A minibinder against a Bacillus DUF1653 domain-containing protein

The target is a DUF1653 domain-containing protein from Bacillus: MRVKDLILNQFTKGKKYEITHYDEDNGFTKYKGAVEAIDSTSIFVIVYECDGEKDEGSTWIHWREIDAIEEIE

The starting binder is: GPSVNLRTFEDLLDLGVAFVRENFPDKLAPDAKLRFRLKIDGDRLTLILKPDDPNRADVPVTIVIDDYTLELGLDGVTVRFNILPQ

Predicted structure:
């Protein structure tokens, strides 16, 4: 799917991003993290901030659940 | 209409910036450093150009895309491209 490719193509492994995740059960969550892996549908993010608060964790985010993306300098 | 290669996300950014500079030159300074935010709603995207200047507003470029075409829009102005196969 063209939209999937454009969304996943913007990520560079090791770079930091602010990603807004939409999940039907939990709504919007805003992560700051580094993208560690990218597969055919999803990104693996090593999180250091969640909704403005310090966090430590990791998560796979499916491309359909990505609401917004912004690269962090 | 014109044809473009969309190989990378940077290609999309370049098209969005060029679209705004050509059609809305007073929204972006010629040498402006920009940040970007991509807002995603299914197959409709919004590329938000974020000037590194507190006196300038963000510039939201609407993107509608399928397998063969790309349409950019802002403030009632649209431009459509044919996407070259890869």
């Amino acid at each position: 799917m063209r939209v999937k490719d454009l969304i996943l193509n913007q990520f560079t492994k090791g770079k930091k991003y602010e990603i807004t995740h939409y999940d039907e059960d939990n709504g919007f969550t805003k992560y700051k993290g580094a993208v560690e892996a990218i597969d055919s549908t999803s990104i693996f993010v090593i999180v250091y901030e969640c909704d403005g608060e310090k966090d430590e964790g990791s998560t796979w985010i499916h491309w359909r659940e990505i609401d917004a993306i912004e690269e962090i300098e | 209409g014109p044809s473009v290669n969309l190989r990378t996300f940077e290609d999309l950014l370049d098209l969005g910036v060029a679209f705004v500079r050509e059609n809305f030159p007073d929204k972006l300074a010629p040498d402006a450093k920009l940040r970007f935010r991509l807002k995603i709603d299914g197959d409709r995207l919004t590329l938000i150009l974020k000037p590194d200047d507190p006196n300038r507003a963000d510039v939201p470029v609407t993107i509608v895309i399928d397998d063969y075409t790309l349409e950019l829009g802002l403030d009632g102005v649209t431009v459509r491209f044919n996407i070259l196969p890869q």

Every structure and binding outcome here comes from computation, and none has been measured.

Trial 1. We begin with two binder mutations, Ile65 to Phe and Asp66 to Glu. Ile65, on the third strand, rests against target Leu6, while loop residue Asp66 grazes target Arg2. Predicted affinity falls sharply. The variant has no reliable placement on the target, and we cannot tell which mutation is responsible.

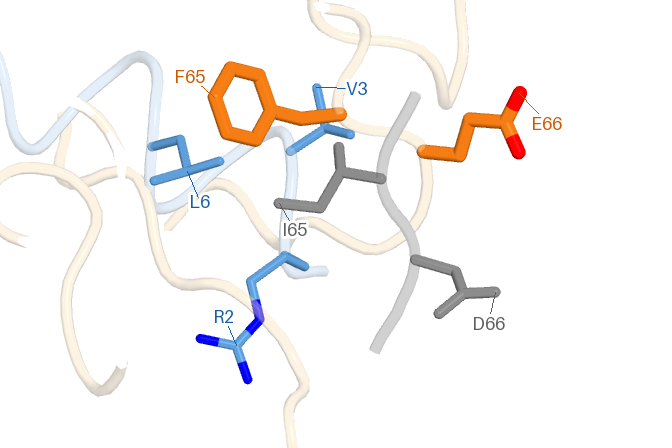
Ile65 to Phe and Asp66 to Glu, overlaid on the earlier pose, with old side chains gray, new ones orange, and target Arg2, Val3 and Leu6 blue. Throughout, dashed lines are the polar contacts of just the one model drawn; the text counts only contacts that most of the models share.

Trial 2. Again from the start, we change the binder's Leu6 to Val, in a loop position with no lasting target contact. Predicted affinity rises, making this the best design so far. Val6 only brushes target Met1, which hardly explains the gain.

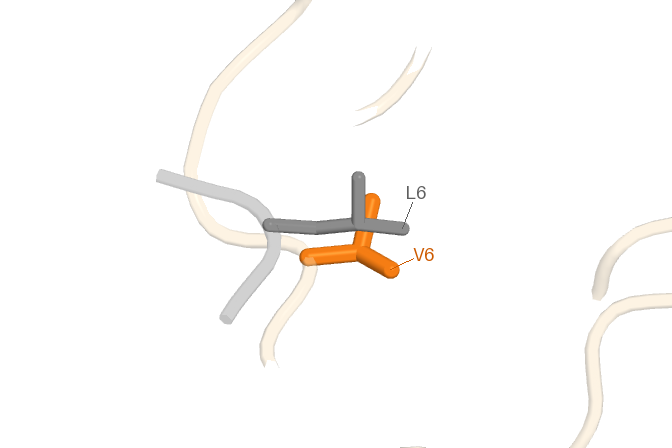
Binder Leu6 to Val, with no target residue near enough to show.

Trial 3. Next is the binder's Asp67 to Ile, in a loop that lightly touches target Met1 and Arg2. The predicted loss is large, and no dependable bound arrangement emerges. An acidic side chain may suit the positive charges at the start of the target chain.

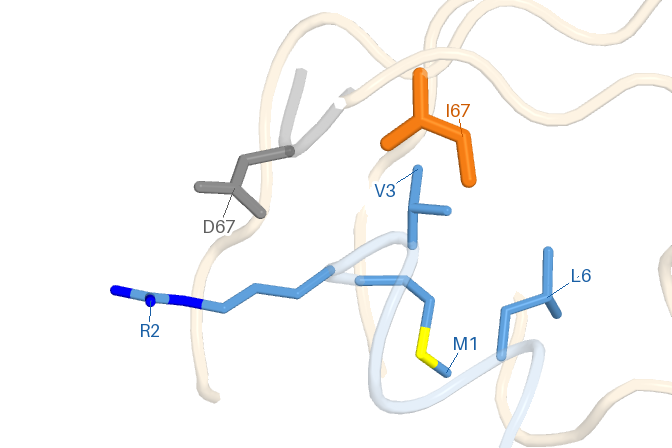
Binder Asp67 to Ile, overlaid on the earlier pose beside target Met1, Arg2, Val3 and Leu6.

Trial 4. Binder loop residue Thr8 skims target Met1 and Leu6, and we change it to Phe. The predicted effect is negative. Phe8 just reaches target Asn9, and binder Ile65 now leans on target Met1. The ring probably finds too little surface to bury itself against.

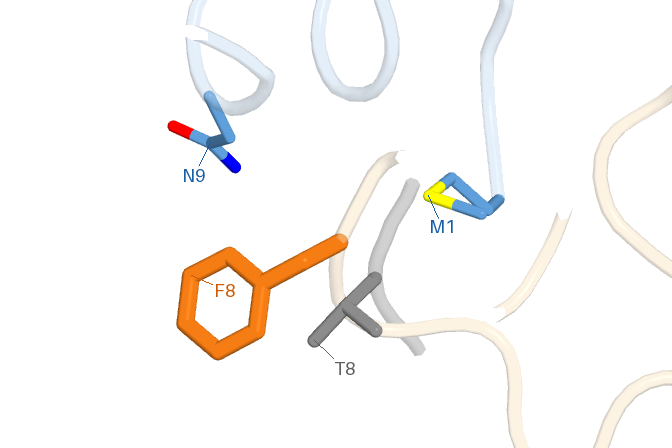
Thr8 to Phe, near target Met1 and Asn9.

Trial 5. In the binder's first helix, Phe9 to Met replaces a ring lying against target Gln10. Predicted affinity falls. Methionine still meets Gln10, and binder Arg37 gains a hydrogen bond to target Thr20, but a flexible chain may cover this patch less well than a flat ring.

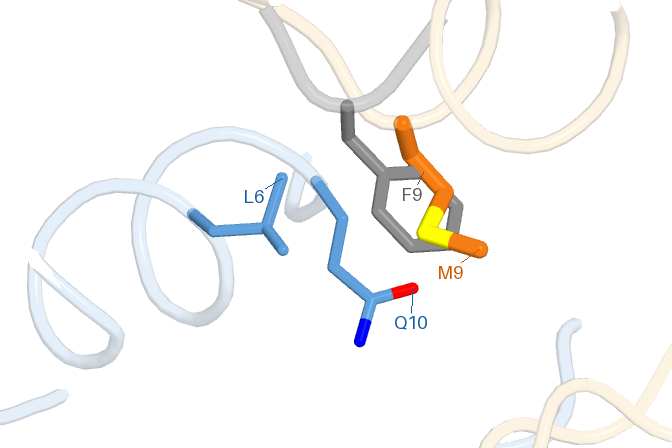
Phe9 to Met, with target Leu6 and Gln10.

Trial 6. On the binder's first strand, we try Ile40 to Phe. The isoleucine nestles against target Ile7 and Ile66, and its backbone hydrogen-bonds to that of target Asp67. The predicted effect is strongly negative. No convincing complex forms, perhaps because the ring is too large for this hydrophobic site and pushes the paired strands apart.

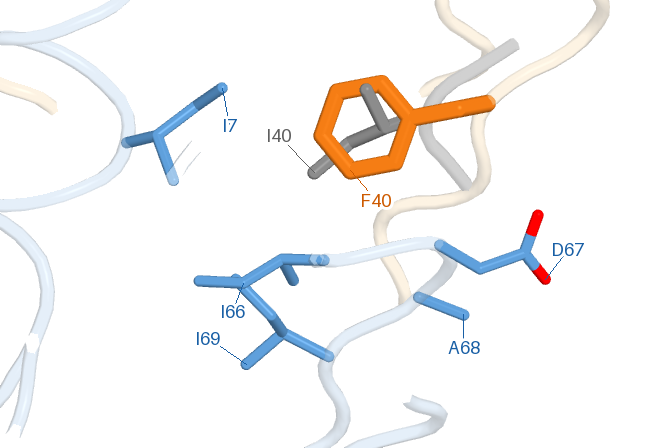
Ile40 to Phe, overlaid on the earlier pose among target Ile7, Ile66, Asp67 and Ile69.

Trial 7. On the same strand, we combine Phe36 to Asp with Arg37 to Val. Phe36 grazes target Glu70 and Glu71, while Arg37 lies against Glu70 and forms salt bridges with it and target Glu18. The result is a predicted loss. Asp36 skims target Ile69 and Glu70, Val37 stays against Glu70 without the salt bridges, and binder Leu45 meets target Leu6. This trial alone cannot separate the mutations.

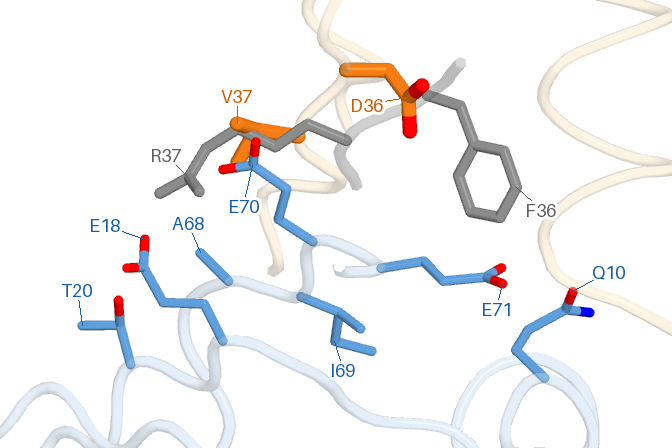
Phe36 to Asp and Arg37 to Val, with target Glu18, Ile69, Glu70 and Glu71.

Trial 8. Back in the binder's first helix, Leu12 to Ser replaces a side chain that presses on target Leu6. Predicted affinity falls. Serine scarcely reaches that leucine, and the lost hydrophobic contact apparently outweighs new contacts made by binder Leu45, Ile65 and Asp66.

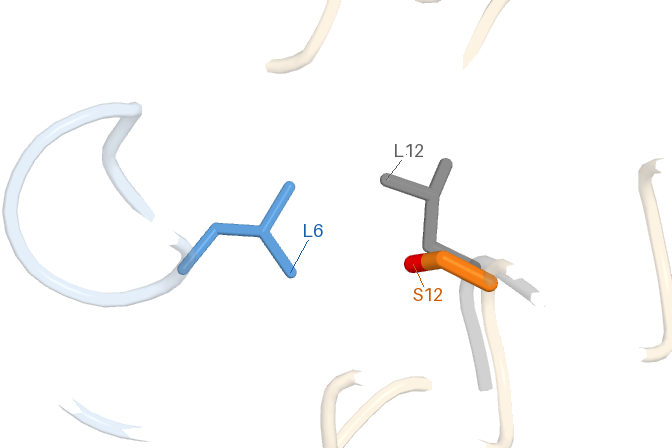
Leu12 to Ser, beside target Leu6.

Trial 9. Now we take Arg37 to Val alone, replacing the binder arginine that pairs with target Glu18 and Glu70. There is a predicted gain, and we keep the mutation. Val37 rests on Glu70, and its preference for strands may repay the lost salt bridges. This points to Asp36 as the liability in trial 7.

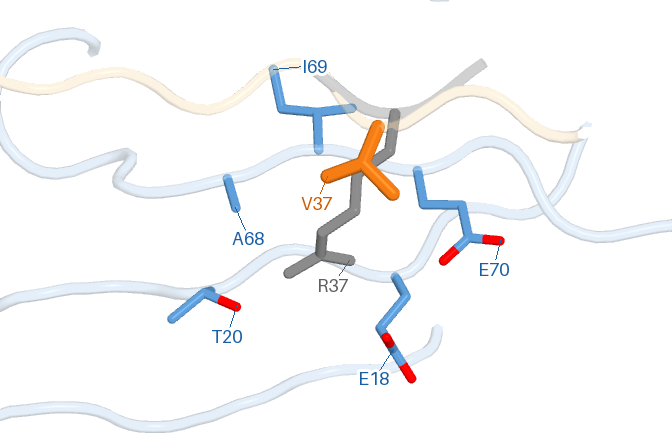
Arg37 to Val, with target Glu18, Thr20 and Glu70.

Trial 10. We add Leu12 to Val and Phe36 to His. Binder Leu12 sits against target Leu6, and Phe36 lightly touches target Ile69, Glu70 and Glu71. The predicted effect is positive, so both are carried forward. Val12 holds the contact that serine gave up, and His36 remains peripheral. Binder Phe9 gains contact with target Leu6 and a backbone hydrogen bond to target Asn9. The helix may settle closer, though neither mutation can take sole credit.

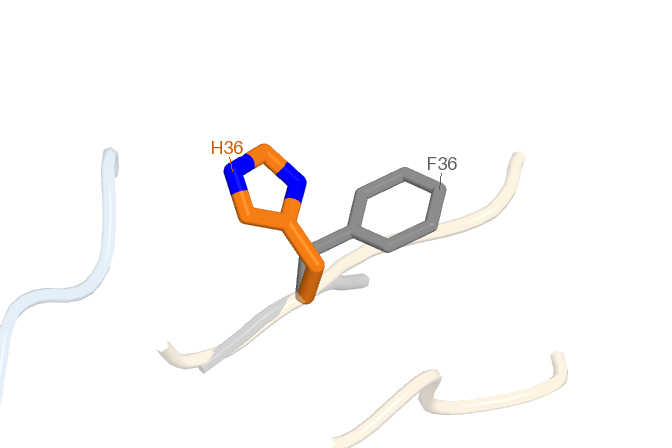
Phe36 to His, with no target residue within drawing range.

Trial 11. Leu45, on the binder's second strand, lies against target Val3, and we change it to Arg. Predicted affinity falls steeply. Arginine still reaches Val3, but binder Asp67 loses its hydrogen bond to the backbone of target Met1. A charge is probably costly on this nonpolar patch.

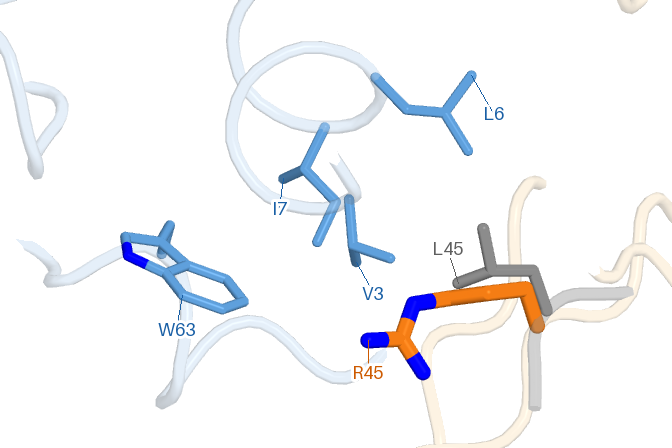
Leu45 to Arg, among target Val3, Leu6, Ile7 and Trp63.

Trial 12. Here we pair Arg7 to Thr with Leu38 to Phe. Binder loop residue Arg7 makes a backbone hydrogen bond to target Asn9, and Leu38, on the first strand, pairs backbones with target Ile69. A large predicted loss follows. Both bonds disappear, leaving glancing contacts, and binder Phe9, Ile40 and Ile65 also lose interactions. The ring may disturb the strand pairing, but Thr7 could contribute too.

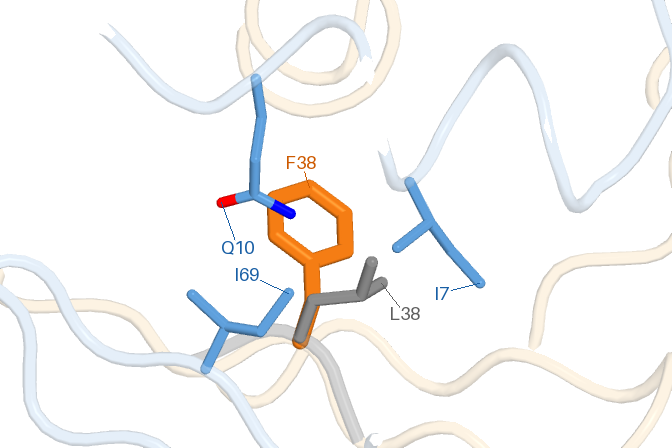
Leu38 to Phe, with target Ile7, Gln10 and Ile69.

Trial 13. Asp43 to Tyr and Tyr68 to Asp change binder loop residues that have no persistent target contact. Predicted affinity rises, and both join the best design so far. Tyr43 lies against target Val3, Trp63 and Arg64, hydrogen-bonding to the arginine, and binder Ile65 gains contact with target Leu6. Asp68 stays clear of the target. The tyrosine is a tempting explanation, but the mutations arrive together.

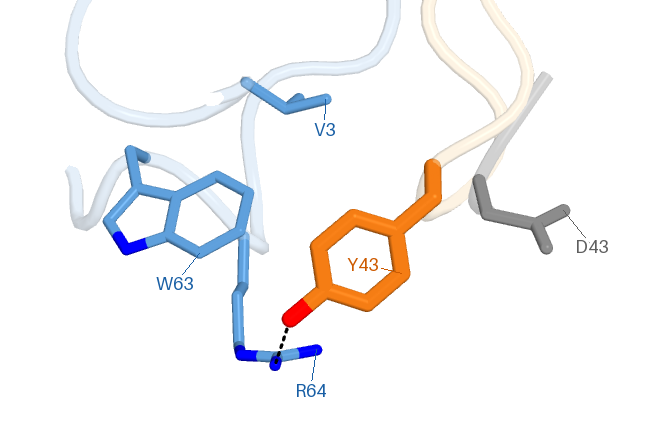
Asp43 to Tyr, with target Val3, Trp63 and Arg64.

Trial 14. We return to the helix for Phe9 to Thr. This binder residue now touches target Leu6 and Gln10, with a backbone hydrogen bond to target Asn9. The predicted effect is strongly negative. Threonine keeps both neighbors but loses the bond. Binder Lys39, Ile40 and Tyr43 shed contacts, although binder Asp67 gains backbone pairing with target Met1. The ring may help seat the whole interface.

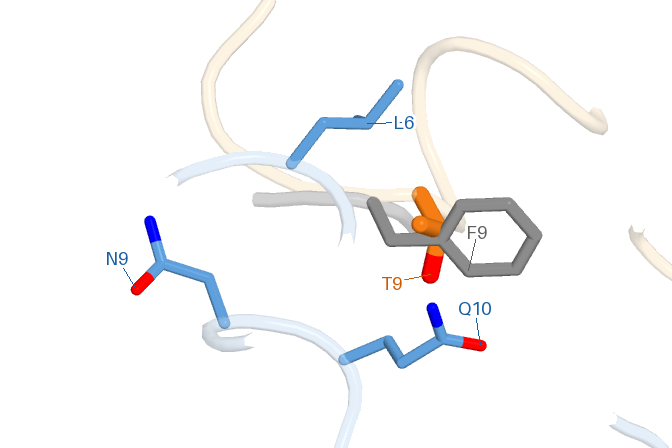
Phe9 to Thr, beside target Leu6, Asn9 and Gln10.

Trial 15. Next come the binder's Leu38 to Ala and Asp67 to Asn. The original residues hydrogen-bond to the target backbone at Ile69 and Met1, respectively. Predicted affinity falls a long way. Ala38 preserves its backbone bond, Asn67 merely brushes target Met1 and Arg2, and binder Tyr43 and Leu45 lose contacts. Lost bulk, lost charge or both could be responsible.

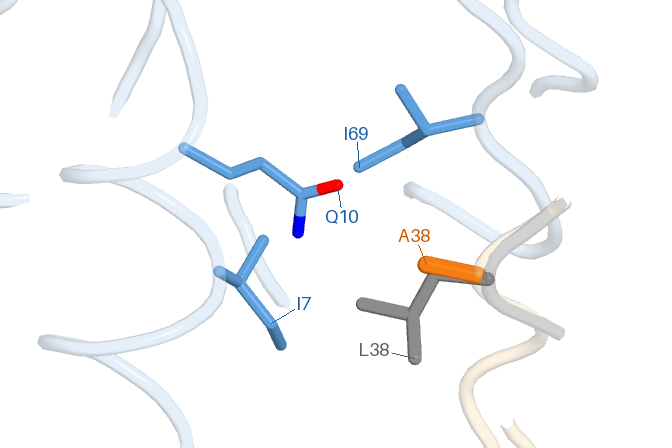
Leu38 to Ala, near target Ile7, Gln10 and Ile69.

Trial 16. Leu38 to Trp changes only the binder residue whose backbone pairs with target Ile69. The predicted loss is large. Tryptophan keeps that pairing and reaches target Leu6 and Gln10, but binder Arg7 and Phe9 lose their bonds to target Asn9, and binder Ile65 leaves target Leu6. Its bulk seems to displace neighboring contacts.

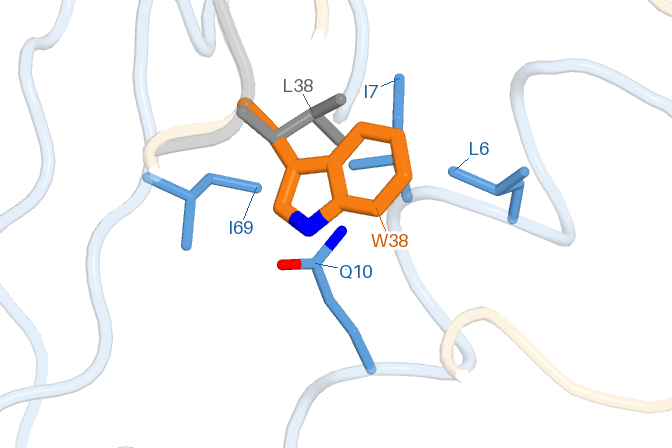
Leu38 to Trp, among target Leu6, Ile7, Gln10 and Ile69.

Trial 17. We combine Lys39 to Asn with Leu45 to Lys. On the binder's first strand, Lys39 lies along target Asp67 and forms a salt bridge with it, while Leu45 touches target Val3. Predicted affinity falls sharply, and the binder's placement becomes uncertain. A charge at position 45 may be harmful, as in trial 11, though removing the salt bridge could also matter.

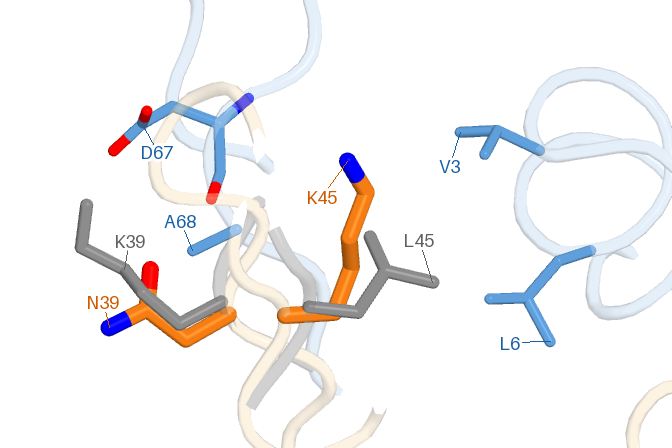
Lys39 to Asn and Leu45 to Lys, with target Val3, Leu6, Asp67 and Ala68.

Trial 18. Now we try the binder's Phe9 to Tyr and Asp67 to Phe. Phe9 engages target Leu6, Asn9 and Gln10, and Asp67 bonds to the backbone of target Met1. The outcome is a large predicted loss. Tyr9 retains only Gln10, Phe67 settles against target Val3 and Leu6, and binder Arg7, Lys39 and Tyr43 lose contacts. The added hydrophobic contact apparently cannot compensate, and either mutation may be at fault.

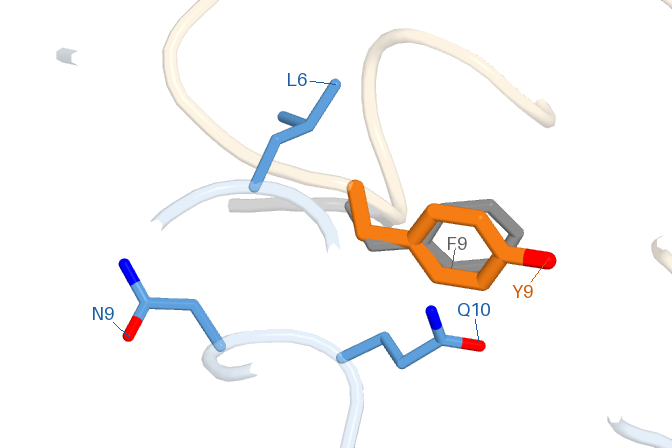
Phe9 to Tyr, with target Leu6, Asn9 and Gln10.

Trial 19. In the binder's loops, we make Thr8 to Ser and Tyr43 to Asp. Thr8 grazes target Met1, Leu6 and Asn9, while Tyr43 covers target Val3, Trp63 and Arg64. Predicted affinity is essentially unchanged, and neither mutation is kept. Ser8 makes the same light contacts, Asp43 only skims the tyrosine's partners, and binder Arg7 loses its bond to target Asn9. Tyr43 may therefore matter less than it appears to, with Asp68 contributing in trial 13, unless Ser8 offsets its removal.

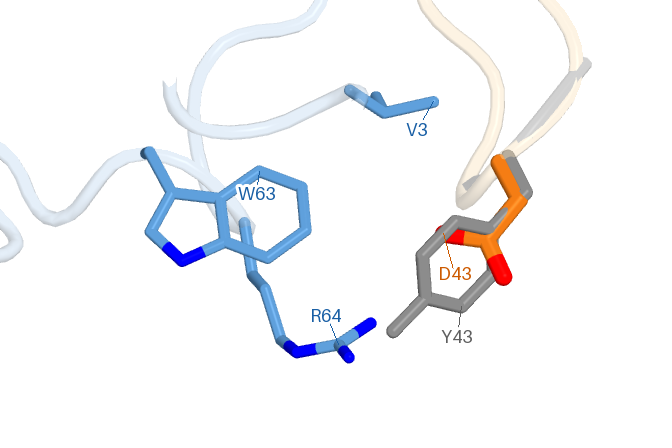
Tyr43 to Asp, beside target Val3, Trp63 and Arg64.

The best design overall comes from trial 13, with a large predicted gain over the start and a confidently modelled interface. It carries Leu6 to Val, Leu12 to Val, Phe36 to His, Arg37 to Val, Asp43 to Tyr and Tyr68 to Asp.

Its sequence is: GPSVNVRTFEDVLDLGVAFVRENFPDKLAPDAKLRHVLKIDGYRLTLILKPDDPNRADVPVTIVIDDDTLELGLDGVTVRFNILPQ

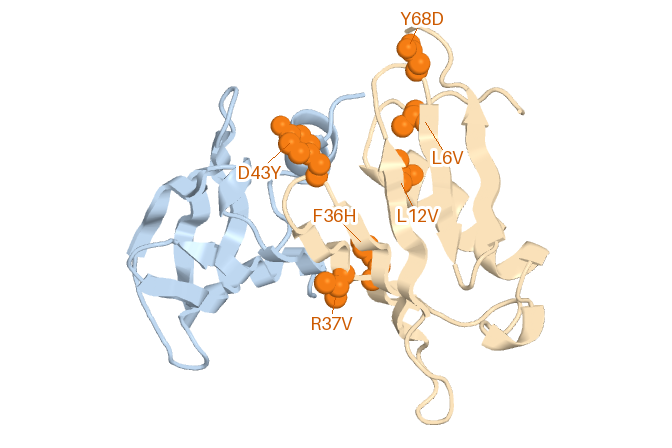
The final complex, with the target pale blue, the binder pale orange, and side chains that differ from the start as orange spheres.

So what does this target want? The predictions favor a binder strand whose backbone pairs with target Ile69 and Asp67 through positions 38 and 40, with medium-sized aliphatic side chains, leucine and isoleucine respectively. Along that binder strand, valine is preferred to arginine at 37, and Lys39 supplies a salt bridge, though its value is never tested alone.

Against the target helix bearing Val3, Leu6 and Gln10, the predictions favor nonpolar binder residues: phenylalanine at 9, valine or leucine at 12, leucine at 45 and probably isoleucine at 65. They also favor aspartate at binder position 67, beside target Met1. Binder Tyr43 extends the interface but may be dispensable.

In the binder, the predictions argue against large rings at 8, 38 and 40, positive charge at 45, aspartate at 36, serine at 12, and replacing Phe9 or Asp67.